User: How does a nanobody grip a largely helical surface where greasy side chains lie among charged and polar ones? The target is a PqqD family protein: MKYTKEQIEEWKRKHGDLFEITVEGKGCILHRPTRQDLSYVSVLKDPIKMSETMLNQLWVVGDEEIKTDDSLFLAAIQKMQEVLEVKEAEIKKL

The starting binder is: DVQLQASGGGSVQAGGSLRLSCVASQNIDGMYMLGWYRQVPGSQRERVALIFFIVIKYAGSVEGRFTISRDNAKNSIYLQMNNLKPEDSAVYYCRAQGIEPYWGQGTQVTVSS

Folding the sequences together gives this model.
Amino acid sequence: MKYTKEQIEEWKRKHGDLFEITVEGKGCILHRPTRQDLSYVSVLKDPIKMSETMLNQLWVVGDEEIKTDDSLFLAAIQKMQEVLEVKEAEIKKL
Amino acid sequence: DVQLQASGGGSVQAGGSLRLSCVASQNIDGMYMLGWYRQVPGSQRERVALIFFIVIKYAGSVEGRFTISRDNAKNSIYLQMNNLKPEDSAVYYCRAQGIEPYWGQGTQVTVSS
């Protein structure tokens, strides 16, 4: 799904850095996790509920099927790891 | 503040196995990113294995040989290393993150050919 430059800039002003994930022709835009987002996830114990919560906390806009269809959801979590994890490792290598 | 204590390193012949353990000072149930990293002197620390929510990933060079796991009841993270190669020689560090990331102090693995 394509968004206008103006929409992207507005969401960047509100949320900061944005990331686009595409899964089987469905798409969504997520923002960088805040400490509050992480705190909501960290009180949970079930990895599935934790991943659901993280996706909901980071969600800006997108195809809602990604949240509700199990196949799309699992693929989105896999893609989210690939995007976000590289940045986590680089931060720790100072 | 969470402290991680890594252990289980040592010297082994090529083809051998080792199991690394990382014990946390506090509960790890809410930690969504757990991993093992390794570093040789003069090189950057590289990720070897990762648990990210329901996703488990390995570096290509260790896939099929290494297995990461967690035991929340023991506040522990493990790395089972099979069919070890001299190239696996490094200091191995565990990492755990919920809100804040924490690192272990490292354990040396040396694999002789």

Reply: It has to cover the nonpolar patches without stranding polar groups away from water. All structures and binding outcomes here are computed, and none comes from an experiment. Numbering runs sequentially along each chain, not by an antibody scheme.

User: The first step pairs F52Y in the binder's CDR2 with E100T in CDR3. F52 rests on target M80 and Q81, and E100 forms a salt bridge with target R35. Does this enhance binding?

Reply: No, predicted binding is essentially unaltered, so the parent sequence stays. Y52 adds hydrogen bonds to the target backbone around Q81, while T100 makes no lasting contact. Gain and loss may cancel.

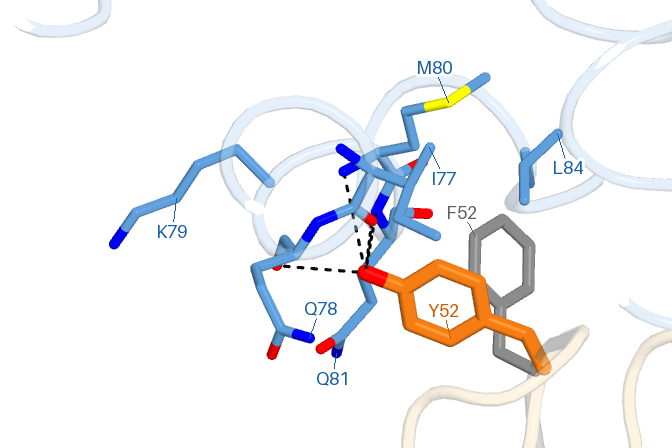
F52Y beside target I77 to Q81 and L84, with the old side chain gray, the new one orange and target residues blue. The close-ups each come from a single predicted structure, whose polar contacts are dashed; the description keeps to bonds found in a majority of the models.

User: Should I expect F52L alone, at that M80 and Q81 contact, to boost binding?

Reply: No, expect no real change. Leucine keeps only target Q81, so the ring seems dispensable in this setting.

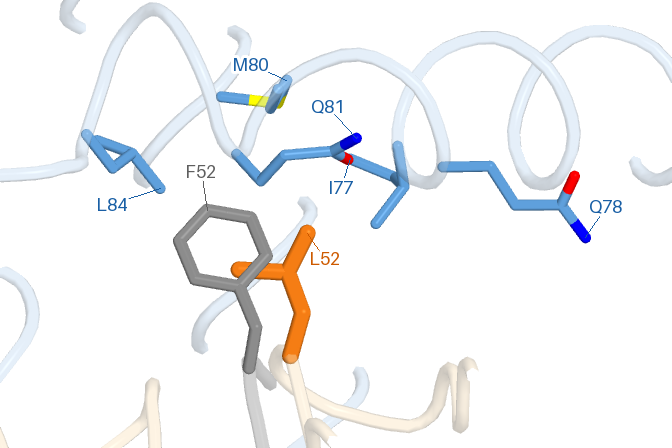
F52L beside target I77, M80, Q81 and L84.

User: In CDR3, I99 lies against target L38 and S39. True or false: I99Q would favor binding.

Reply: False; it is predicted to disfavor binding. Glutamine keeps L38 but loses S39, and the binder's salt bridge to R35 goes too. A polar amide probably covers this patch less well than isoleucine.

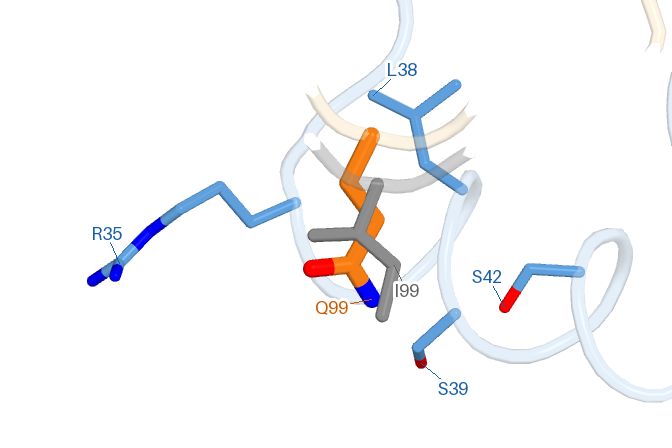
I99Q beside target R35, L38, S39 and S42.

User: R95 in CDR3 has no stable partner on the target. Is R95F predicted to bind more strongly?

Reply: Yes, it appears stronger and becomes the parent sequence. The ring settles on target V86, plausibly replacing an idle charge with useful hydrophobic contact.

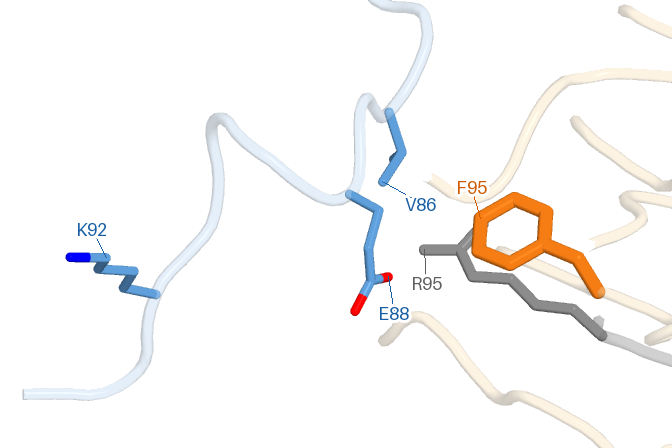
R95F beside target V86, E88 and K92.

User: D29 in CDR1 pairs with target K45, while F53 in CDR2 covers target V41, M50, S51, M54, I77 and M80. Do D29E and F53Y make the binder less effective?

Reply: No, it is modelled as about equally effective, and neither edit is kept. Glutamate preserves the salt bridge, and tyrosine retains all but I77 and M80, so the main chemistry survives.

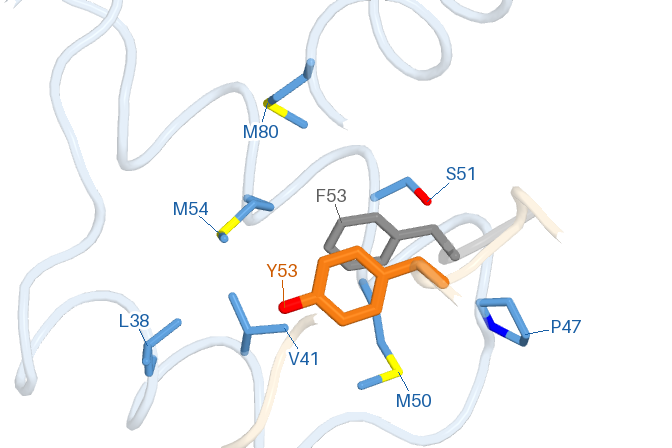
F53Y beside target V41, M50, S51 and M54.

User: F95 sits on target V86, and G98 grazes target L38 and S42. True or false: with F95R and G98A, the binder no longer matches the parent sequence.

Reply: True, it is predicted to bind less well. R95 hydrogen-bonds to the V86 backbone, and A98 remains peripheral. Given the earlier single edit, losing the ring is the likely cost.

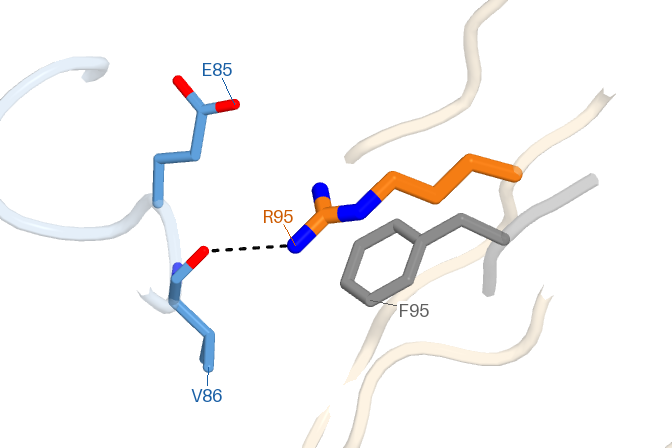
F95R beside target E85 and V86.

User: D29S changes the binder's salt-bridge partner for target K45. Does it enhance binding?

Reply: No, computed binding is about the same. Serine only brushes target L44, K45 and M50, suggesting that the charge pair contributes little.

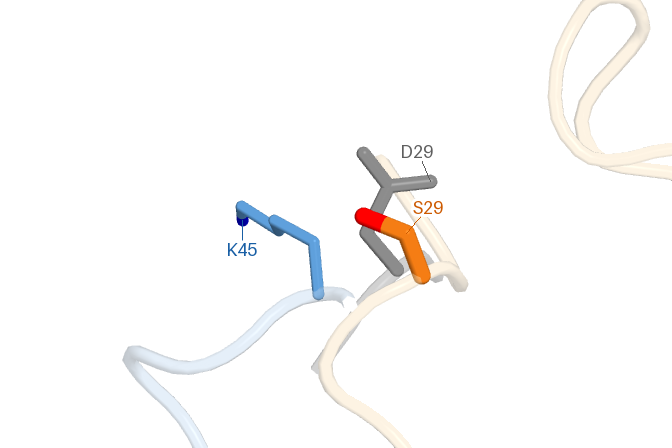
D29S beside target K45.

User: With F95 present, I99 still touches target L38 and S39. Should I expect I99Q to boost binding now?

Reply: No, expect a decline again. Q99 makes a backbone hydrogen bond with target S42, which apparently cannot repay the lost packing.

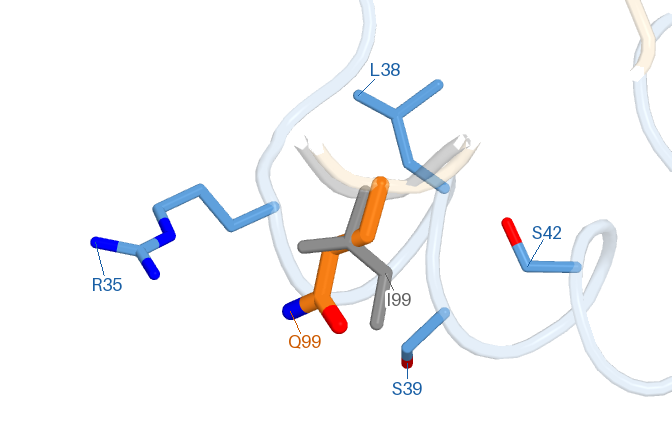
I99Q beside target R35, L38, S39 and S42.

User: In CDR2, I54 touches target P47, I48 and L74. K57 packs against and hydrogen-bonds to target Q81, and pairs with E82. True or false: I54L with K57T would favor binding.

Reply: True in the predictions, and both enter the parent sequence. L54 loses L74, T57 keeps only the Q81 hydrogen bond, and binder Y37 gains one to the target's V86 backbone. These contacts do not clearly explain the gain, and neither edit can claim it alone.

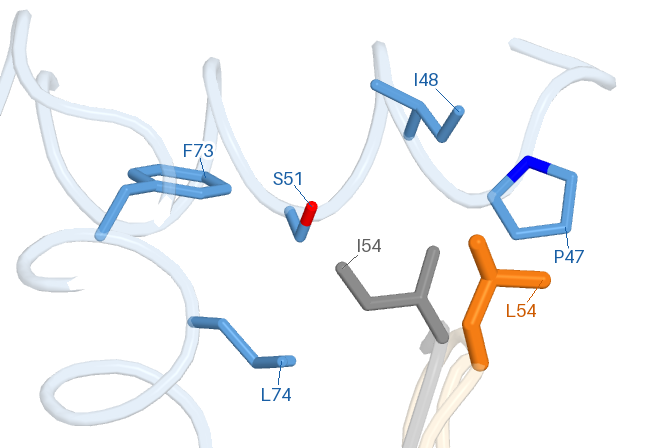
I54L beside target P47, I48 and L74.

User: L54 now touches target P47 and I48, and E100 pairs with target R35. Is L54I with E100D predicted to bind more strongly?

Reply: Yes, it appears stronger, so the parent sequence now carries F95, T57 and D100, with I54 restored. Isoleucine regains L74, and aspartate holds R35 on a shorter, less flexible side chain. Either could be responsible.

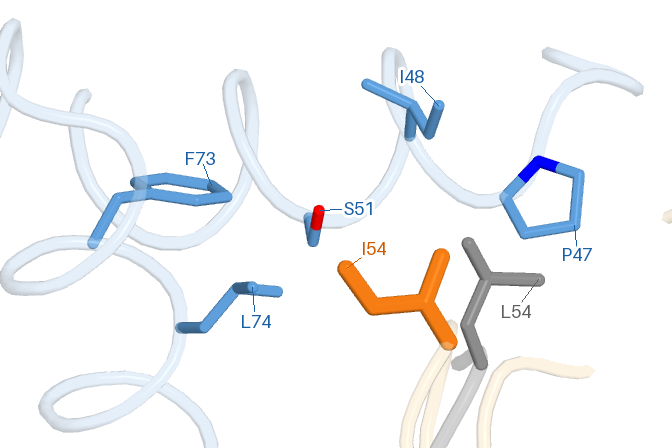
L54I beside target P47, I48 and L74.

User: F52 now spans target I77, M80, Q81 and L84, and T57 hydrogen-bonds to Q81. Do F52L and T57R make the binder less effective?

Reply: Yes, far less by prediction. L52 keeps only Q81, R57 turns to the target's Q78 backbone, and binder R47 loses its salt bridge with target E85. F52L was tolerated earlier, so bulky arginine is suspect, though the ring may matter more now.

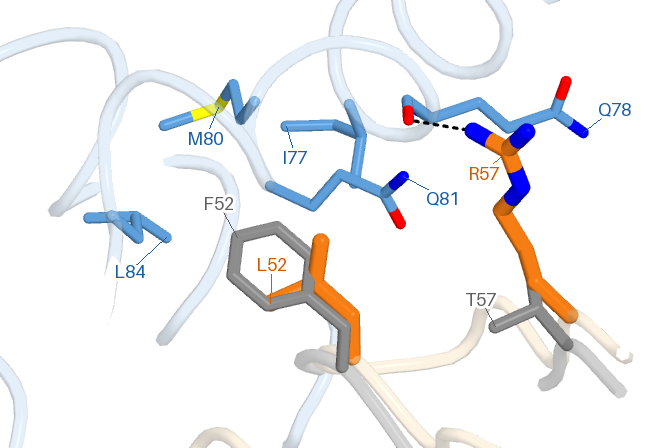
F52L and T57R beside target I77, Q78, M80, Q81 and L84.

User: V55 in CDR2 rests on target I77 and Q78, and G98 skims target L38. True or false: with V55T and G98A, the binder falls behind the parent sequence.

Reply: False; it is expected to bind about as well, and the parent sequence stands. Both new residues make only glancing contact, suggesting some room for small substitutions.

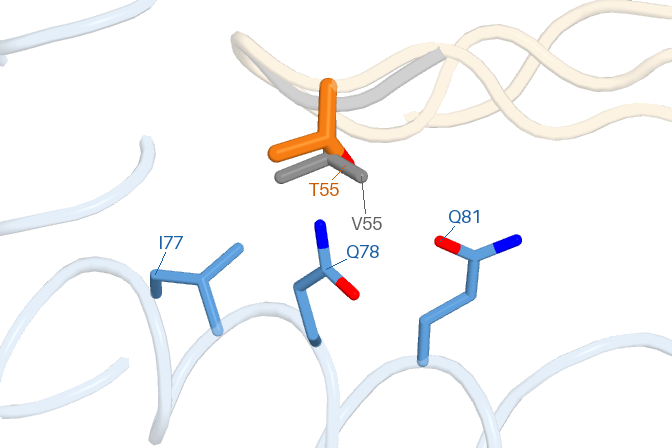
V55T beside target I77, Q78 and Q81.

User: L50 in CDR2 leans on target Q81, and F53 on target V41, M50, S51 and M54. Does L50F with F53L enhance binding?

Reply: No, it reduces predicted binding. F50 scarcely reaches Q81, and L53 trades V41 for I77. Either the larger residue at 50 or the smaller one at 53 may fit poorly.

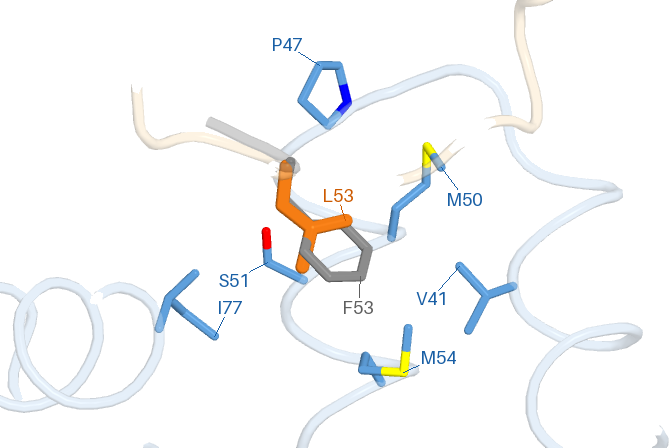
F53L beside target V41, M50, S51, M54 and I77.

User: In CDR3, Q97 just reaches target L38, while I99 touches target R35, L38 and S39. Should I expect Q97P with I99R to boost binding?

Reply: No, expect a steep decline. No reliable bound arrangement emerges, so new contacts cannot be read. Proline might distort the loop, and arginine might repel R35.

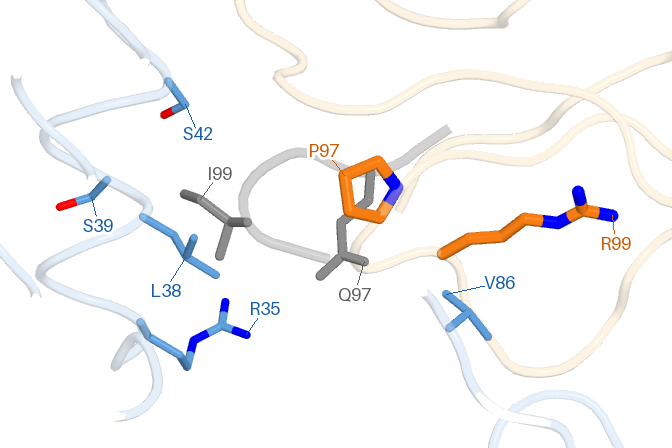
Q97P and I99R laid onto the parent sequence's pose, near target R35, L38, S39, S42 and V86.

User: I54 meets target P47, I48 and L74, and I99 meets target R35, L38 and S39. True or false: I54G with I99L would favor binding.

Reply: False; it is predicted to disfavor binding strongly. L99 keeps those partners and adds a backbone hydrogen bond with target S42, but G54 merely grazes P47. Uncovering that hydrophobic patch is the likelier cause.

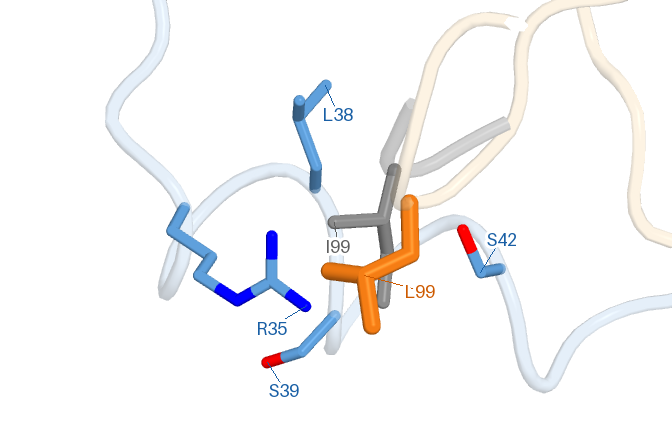
I99L beside target R35, L38, S39 and S42.

User: D29 pairs with target K45, and T57 hydrogen-bonds to target Q81. Is D29Y with T57Y predicted to bind more strongly?

Reply: No, it appears far weaker. Y29 lies against K45 without a salt bridge, and Y57 loses the hydrogen bond. Since D29S was tolerated, the missing charge seems a less likely cause than position 57 or the added bulk.

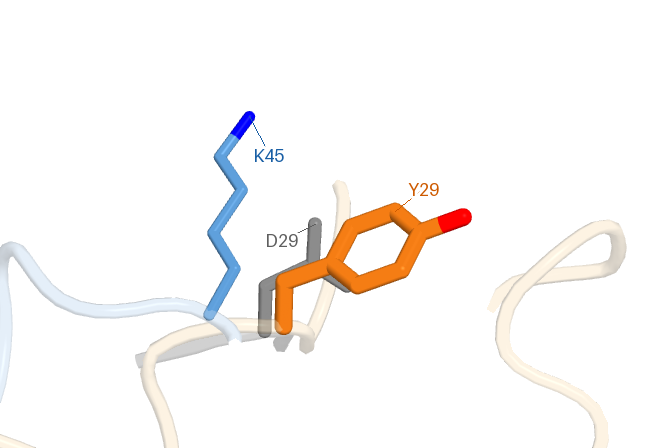
D29Y beside target K45.

User: L50 touches target Q81, and F53 covers target V41, M50, S51 and M54. Do L50I and F53Y make the binder less effective?

Reply: Yes, far less in the predictions. Y53 keeps those partners and I50 adds target E85, so the contacts explain little. F53Y was tolerated alongside D29E, which tentatively points to isoleucine's branching at 50.

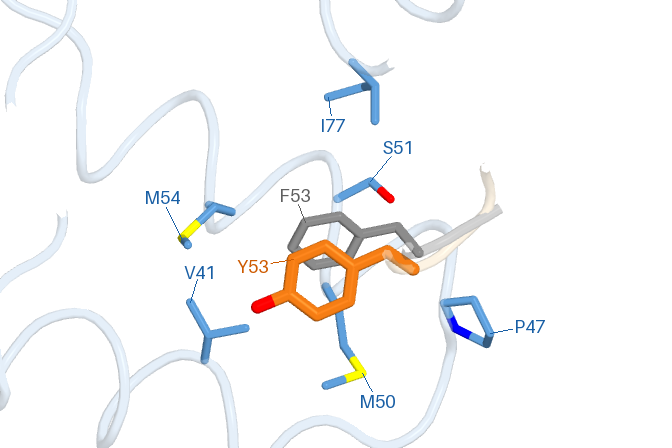
F53Y beside target V41, M50, S51 and M54.

User: L50 and F52 both touch target Q81, and F52 also covers I77, M80 and L84. True or false: with L50R and F52H, the binder no longer matches the parent sequence.

Reply: True, it is predicted to bind far less well. R50 hydrogen-bonds to Q81, but H52 loses I77 and M80. Two polar replacements probably cover this helix poorly.

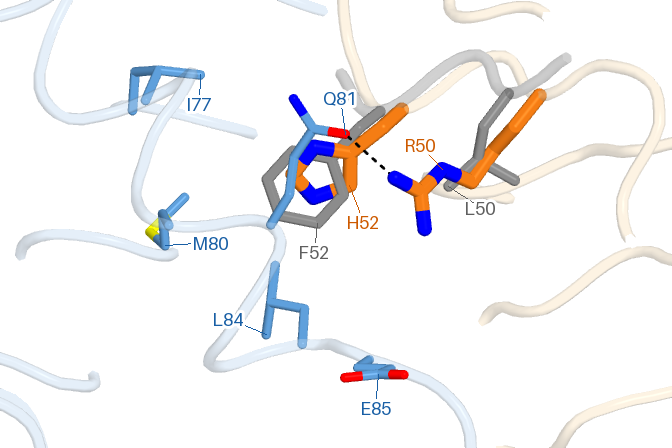
L50R and F52H beside target I77, M80, Q81, L84 and E85.

User: Which design comes out best, and what does this target want?

Reply: The best carries K57T, R95F and E100D, with a confidently modelled interface and far better predicted binding than the start: DVQLQASGGGSVQAGGSLRLSCVASQNIDGMYMLGWYRQVPGSQRERVALIFFIVITYAGSVEGRFTISRDNAKNSIYLQMNNLKPEDSAVYYCFAQGIDPYWGQGTQVTVSS

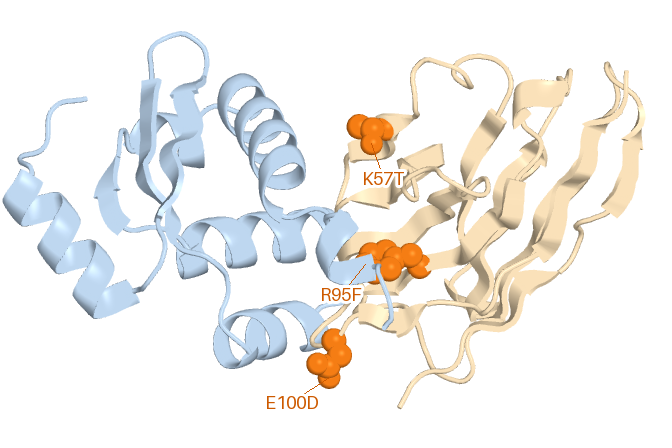
The final complex, with the target pale blue, the binder pale orange and side chains differing from the start as orange spheres.

The predictions favor a largely hydrophobic grip. The clearest preferences, from single edits, are binder F95 over arginine against target V86, and I99 over glutamine against target L38 and S39. Paired edits support keeping CDR2's nonpolar core: L50 on target Q81, F52 along I77 to L84, an aromatic at 53 over V41, M50 and M54, and I54 on P47, I48 and L74.

Around that core, the favored design has compact, polar T57 at target Q81 and acidic D100 at target R35. Binder positions 29, 55 and 98 tolerate small changes. The predictions argue against polar residues at 99 and, less certainly, against glycine at 54, arginine or tyrosine at 57, and replacing L50. An added hydrogen bond is a poor reason to give up nonpolar packing here.